The target is an HPr domain-containing protein from Anaerovibrio: MQELNLKVLNKPGLHARPAKELVKFNKGIESDVVIKFNGKSANIKSMMAVMALGAKQDAEVTVTIEGPDEADVAKAVTEMFANGFGFPDEL

The starting antibody Fv, numbered sequentially along each chain: VH: QVQLVQSGAEVKKPGSSVKVSCKASGYEFDFFAIHWVRQAPGQGLEWIGVILPLNGKTAYNQKFKGRATITADKSTSTAYMELSSLRSEDTAVYYCARGVGYLIMGSGFFFVWGQGTLVTVSS VL: QIQLTQSPSSLSASVGDRVTITCSASSSVQYIYWYQQKPGKAPKAWIYKTSNLESGVPSRFSGSGSGTDYTLTISSLQPEDFATYYCQQSQNYSLTFGGGTKVEIK

In silico complex, binder last:
């Protein structure tokens, strides 16, 4: 199991655009990825659950990753958060 | 709209090489792996290898290691697959396909495919 | 390298029939992915992570399984389901496909 502490950099937070990218990412991985914030948890397979976290800009979230590809998934998730999920206009 | 457009069909002699191109559009090319898969006439699918354009890192099916070379040109959003020492059994349609994982090389669910490039190897 | 064996290699069935395709792995895998391919076309993503239908895939399709044994089921075969279906695994950075199952409509 990998555990990451990451910051939400996107000005609108973990809104629909990042949540959709996380759902797409989940389709191509074998690990389970869960984002935790303020006592809530969201598996990244659910766009609605991710948005419901209420993680705004600068929110610090915990991401847990467990599965056969967890080491590579952890690297990718770190880069996704750092690059604004591919939305540089939101940084 | 995400698209992968491949170069045209090729006819090659045994012992030569072929280089197939795959031009990507509609997404950020650097951050998603491009895979190459081939299909001989009437046969199944066979994975050749993968590249992550951001850093040029590759992995190959052991069967093709030493003969296949996968590259990417970030400035033109184009991936290439070169197969050397061609034999008649290399006659196949060659596909490029994009993985779904942001910065992921190892996961191979392919929701976007190129149209395919027929490579015919005959004397 | 994990080999995938699909069974049957081909089948013929009538519209409305239940069709089951199997994919057996040479060693345990966590997930299987499925593709549909029609003649002259590139494969289409169909089922991901064993049981999840890709967008636009009819609900008559389902996937199940675990360990080494996986299935794709069509609950009521339709004329547009004529195709070859491939299973795929990608565990340990090694990608393999099953040999395919050709589904023909009588």

Every structure and binding outcome here comes from a prediction, not a measurement.

## Candidate 1

VL Y33 only grazes target K27, I29 and E30. What is the predicted binding outcome of VL Y33D?

A reduction. The model no longer places the binder reliably, so the new contacts are unknown. Losing the ring, or adding negative charge near target E30, may be responsible.

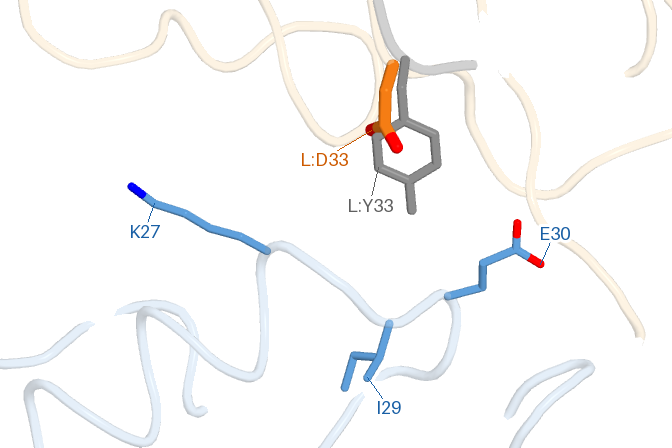
VL Y33D laid onto the parent's pose, with the old side chain gray, the new one orange, and target K27, I29 and E30 blue. Each close-up shows one of several predicted models, with close polar atoms joined by dashes; the description keeps to bonds found in a majority of the models.

## Candidate 2

VH Y102 lies against target F25, E79 and M80 and hydrogen-bonds to N83. With VH Y102M, would predicted binding suffer?

No, it holds steady, and the parent stays. Methionine rests on target M80 and F85, suggesting that a flexible hydrophobic side chain can stand in for the ring.

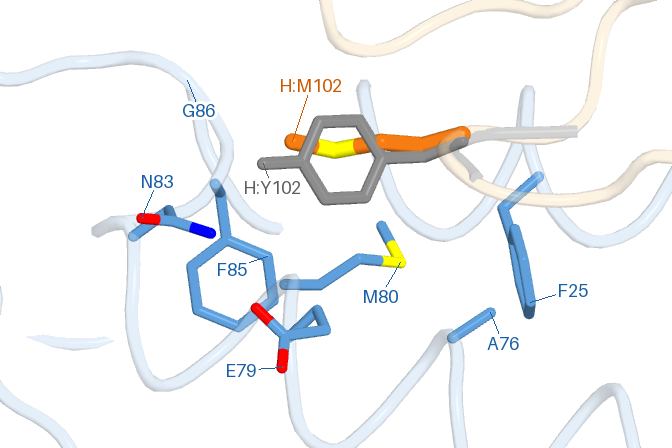
VH Y102M with target F25, E79, M80, N83 and F85.

## Candidate 3

VH S107 hydrogen-bonds to the target G28 backbone, and VL Y33 brushes target K27, I29 and E30. Is VH S107L + VL Y33M a predicted improvement or a regression?

A regression, with no dependable binding pose. Leucine cannot make serine's side-chain hydrogen bond, but either mutation could be at fault.

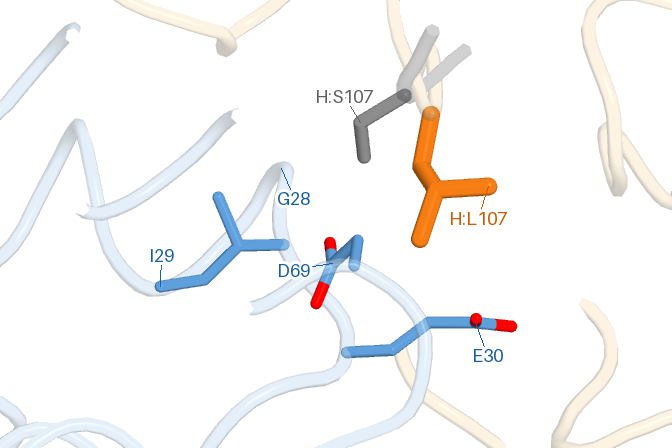
VH S107L with target G28, I29, E30 and D69.

## Candidate 4

VH I104 nestles against target F25, D72, V73 and A76. What does VH I104S do to modelled binding?

It reduces it, and the pose becomes uncertain. Serine is probably too small and polar to cover this largely hydrophobic helical patch.

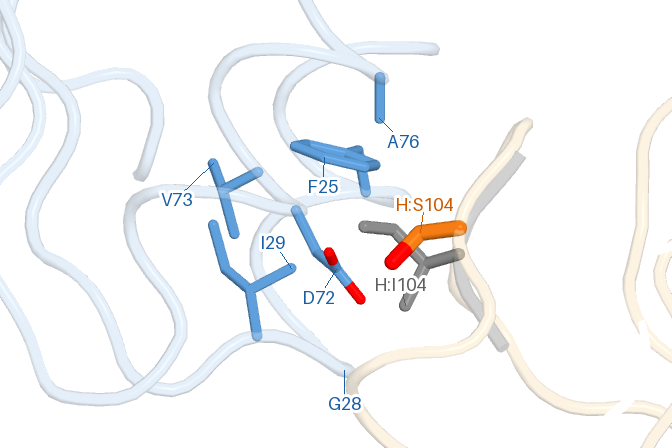
VH I104S with target F25, D72, V73 and A76.

## Candidate 5

VH F32, in CDR-H1, only just reaches target E21. Would VH F32Y hurt predicted binding?

No, it improves, and this becomes the parent. The added hydroxyl hydrogen-bonds to target E21, a likely source of the gain. CDR-H3 also adjusts: VH V100 and L103 pick up target F25 as VH I104 leaves it, and VH Y102 bonds to the target G86 backbone.

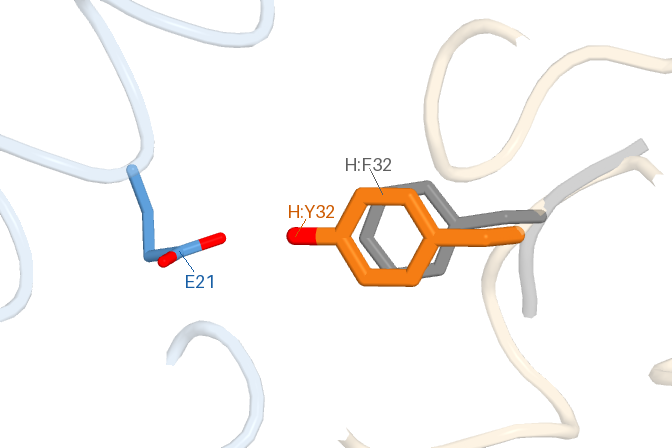
VH F32Y with target E21.

## Candidate 6

VH L103 now sits against target F25, D72 and A76. Is VH L103W expected to bind better or worse than the parent?

Worse. Tryptophan lies on target E79 instead, while VH V100 loses target F25 and VH S107 loses target G28. The indole seems too bulky for leucine's place.

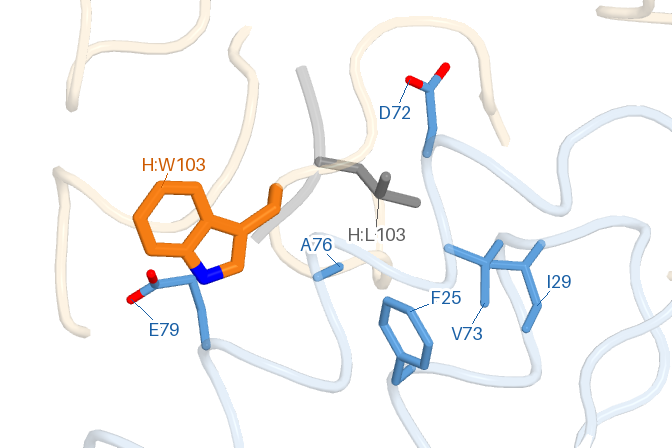
VH L103W with target F25, D72, A76 and E79.

## Candidate 7

VL Y31, in CDR-L1, leans on target E30. What is the computed binding outcome of VL Y31I?

A reduction. Isoleucine still meets target E30, but VH contacts rearrange, with VH E28 and F31 losing target G86 and N83. A branched side chain may support the binder's orientation less well than tyrosine.

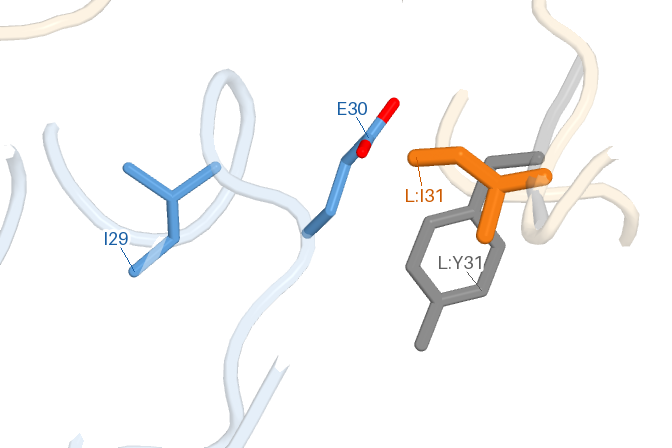
VL Y31I with target I29 and E30.

## Candidate 8

VH E28 touches target G86, and VL Y31 touches target E30. With VH E28D + VL Y31F, would predicted binding suffer?

Yes. Phenylalanine keeps target E30, but the shorter aspartate has no lasting contact and the pose shifts. Either the lost reach or the missing hydroxyl could explain it.

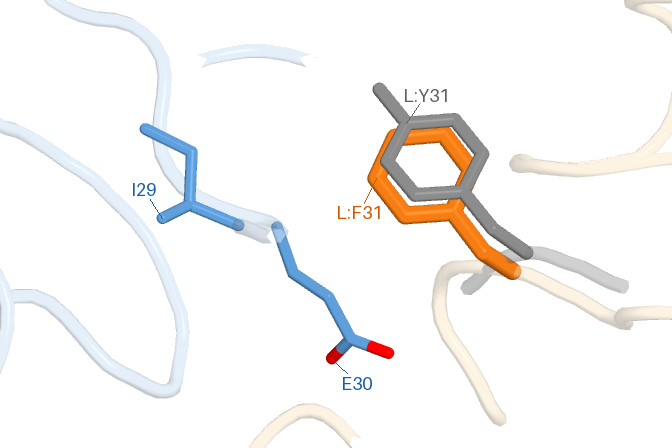
VL Y31F with target I29 and E30.

## Candidate 9

VL Q91, in CDR-L3, makes only glancing contact with target E30. In predicted binding, is VL Q91S an improvement or a regression?

An improvement, and it is carried forward. Serine hydrogen-bonds to target E30, and VL Y33 gains a bond to the target K27 backbone. Replacing glutamine may let this region settle against the target.

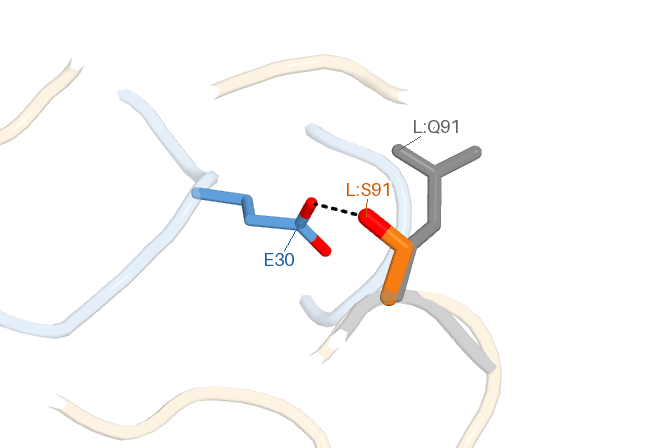
VL Q91S with target E30.

## Candidate 10

VH M105 skims target D72, while VL Q30 contacts target E30 and P68 and bonds to the E30 backbone. What is the predicted outcome of VH M105T + VL Q30R?

An improvement, so both join the parent. Threonine still only skims target D72. Arginine keeps glutamine's contacts and adds a salt bridge to target D32. Positive charge plausibly suits this acidic stretch, but the gain cannot be assigned to one mutation.

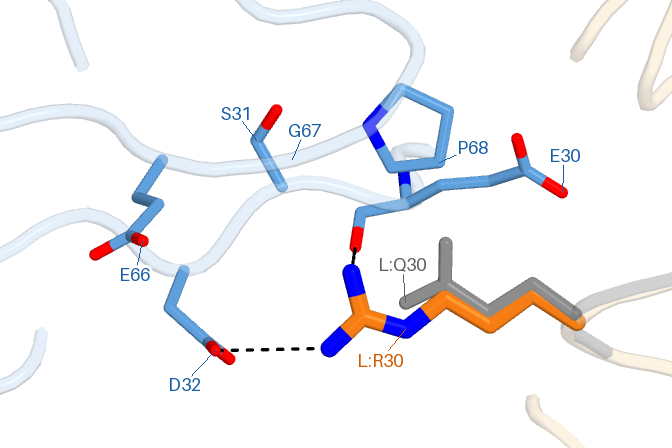
VL Q30R with target E30, D32 and P68.

## Candidate 11

VH Y102 covers target A76, E79 and M80, and VL E54 forms a salt bridge with target K27. Would VH Y102E + VL E54D weaken modelled binding?

Yes, severely. VL D54 keeps the salt bridge. VH E102 bonds to target N83 but sits close to the like charge of target E79, and VH L103 loses target F25 and A76. Repulsion is the likeliest cause, although neither mutation is tested alone.

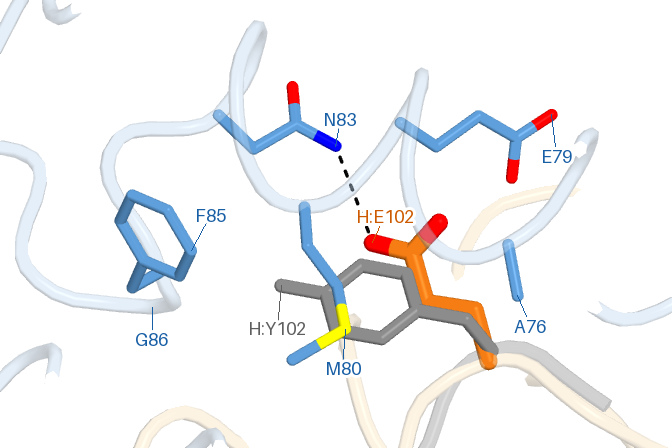
VH Y102E with target A76, E79, M80 and N83.

## Candidate 12

VL Y31 still rests on target E30. Is VL Y31R a predicted step up or down from the parent?

A step down. Arginine gains a salt bridge to target E30 and a bond to the target I29 backbone, but VL R30 and S91 lose their hydrogen bonds to target E30. It may be displacing its neighbours from a shared partner while giving up tyrosine's flat surface.

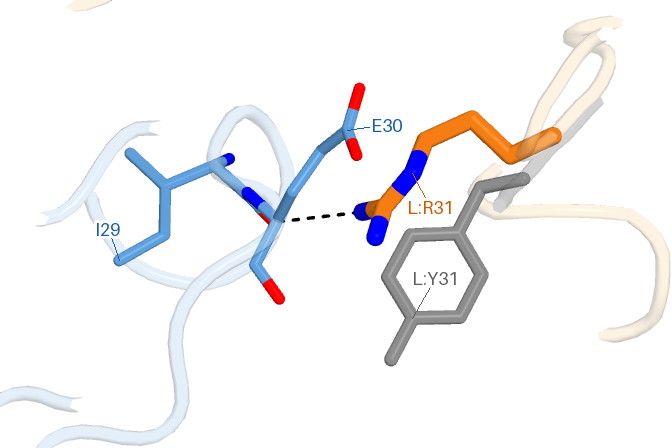
VL Y31R with target I29 and E30.

## Candidate 13

VH F31 lies against target N83 and G86, and VL E54 pairs with target K27. What happens to predicted binding with VH F31H + VL E54R?

A large reduction. Histidine keeps both contacts, but the salt bridge disappears, and VH F109 and VL Y33 also let go of target K27. Charge reversal beside that lysine is the probable cause, though histidine may contribute.

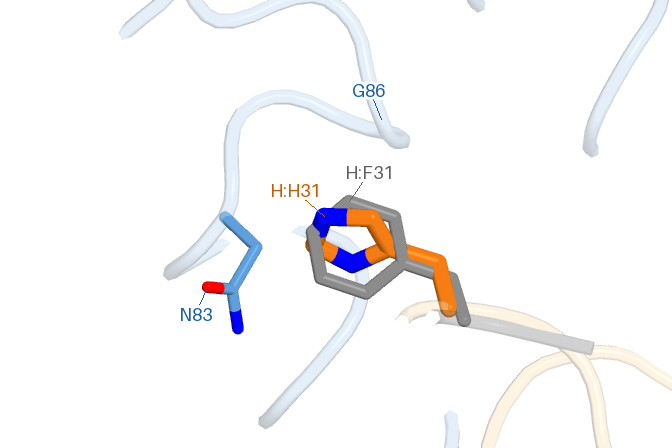
VH F31H with target N83 and G86.

## Candidate 14

VH Y102 contacts target A76, E79 and M80, and VL Y33 bonds to the target K27 backbone. With VH Y102W + VL Y33N, would computed binding suffer?

Yes. Tryptophan spreads over more of the target and bonds to its E21, but asparagine makes no stable contact and VH F109 loses target K27. A looser hold on that lysine may outweigh the wider packing, or tryptophan may itself fit poorly.

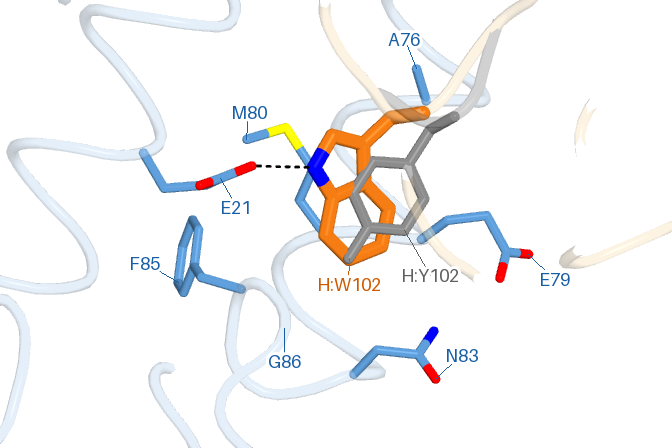
VH Y102W with target E21, A76, E79, M80 and F85.

## Candidate 15

VL R30 contacts target E30 and P68 and forms a salt bridge with D32. Is VL R30N a predicted improvement or a regression?

Neither; it performs on par, and arginine stays. Asparagine touches and hydrogen-bonds to target E30 without reaching D32, so the salt bridge appears dispensable.

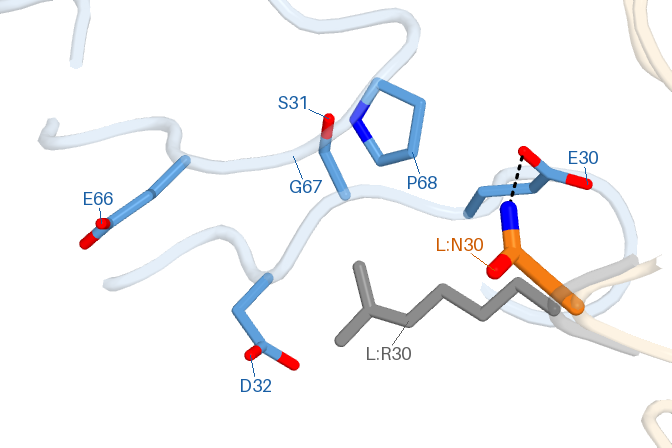
VL R30N with target E30, D32 and P68.

## Candidate 16

VL S91 hydrogen-bonds to target E30. What is the modelled binding outcome of VL S91K?

No meaningful shift, and serine is retained. Lysine finds no consistent partner, so serine's hydrogen bond alone is unlikely to account for the earlier gain over glutamine. The contacts do not explain this tolerance.

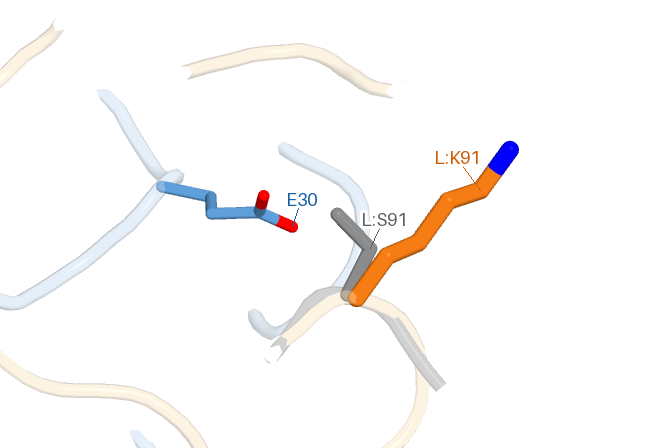
VL S91K with target E30.

## Candidate 17

VH F111 has no regular contact with the target, and VL Y93 hydrogen-bonds to target D72. Would predicted binding suffer from VH F111E + VL Y93R?

No, it improves, and both are kept. VH E111 forms a salt bridge with target K27 and VL R93 forms one with target D72, although VH L103 loses target F25. Matching charges probably helps, but each mutation's share is unknown.

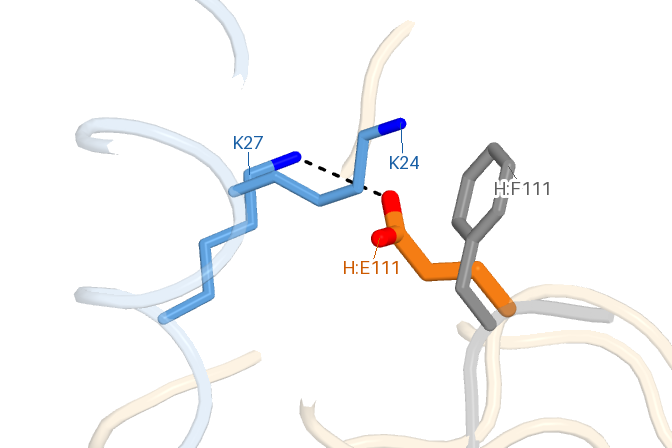
VH F111E with target K24 and K27.

## What the predictions favor

Candidate 17 is the best design overall, with far better predicted binding than the start. It carries VH F32Y + M105T + F111E and VL Q30R + Q91S + Y93R.

Its sequence: VH: QVQLVQSGAEVKKPGSSVKVSCKASGYEFDFYAIHWVRQAPGQGLEWIGVILPLNGKTAYNQKFKGRATITADKSTSTAYMELSSLRSEDTAVYYCARGVGYLITGSGFFEVWGQGTLVTVSS VL: QIQLTQSPSSLSASVGDRVTITCSASSSVRYIYWYQQKPGKAPKAWIYKTSNLESGVPSRFSGSGSGTDYTLTISSLQPEDFATYYCQQSSNRSLTFGGGTKVEIK

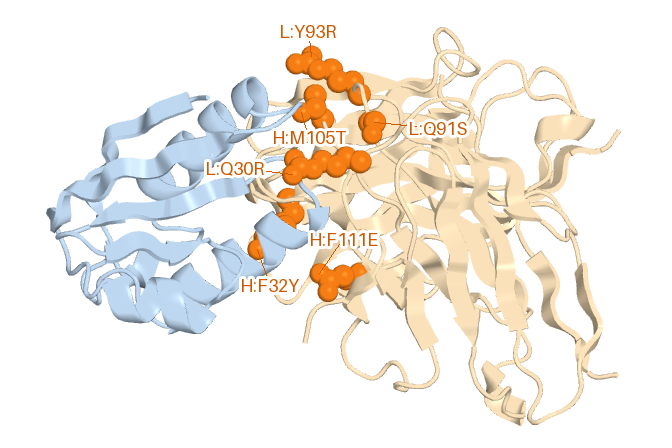
The whole final complex, with the target pale blue, the binder pale orange and side chains that differ from the start as orange spheres.

Over the target's helical patch of F25, A76 and M80, the predictions favor hydrophobic CDR-H3 side chains of the right size: leucine at VH 103, isoleucine over serine at VH 104, and tyrosine or methionine at VH 102. Nearby, tyrosine at VH 32 offers a hydroxyl to target E21.

Around that patch they favor complementary charges. Target K27 is held by glutamates at VL 54 and VH 111, along with VH F109, VL Y48 and VL Y33, while target D72 meets VL R93 and VH T105. Along the target's E30 loop, tyrosine fares best at VL 31 and VL 33. There is more freedom at VL 30, which accepts arginine or asparagine, and VL 91, which accepts serine or lysine.

The predictions argue against tryptophan at VH 103 and against new contacts that cost neighbours theirs. Above all, they suggest avoiding like charges near target E79 or K27, a feature of the two double mutants with the largest predicted losses.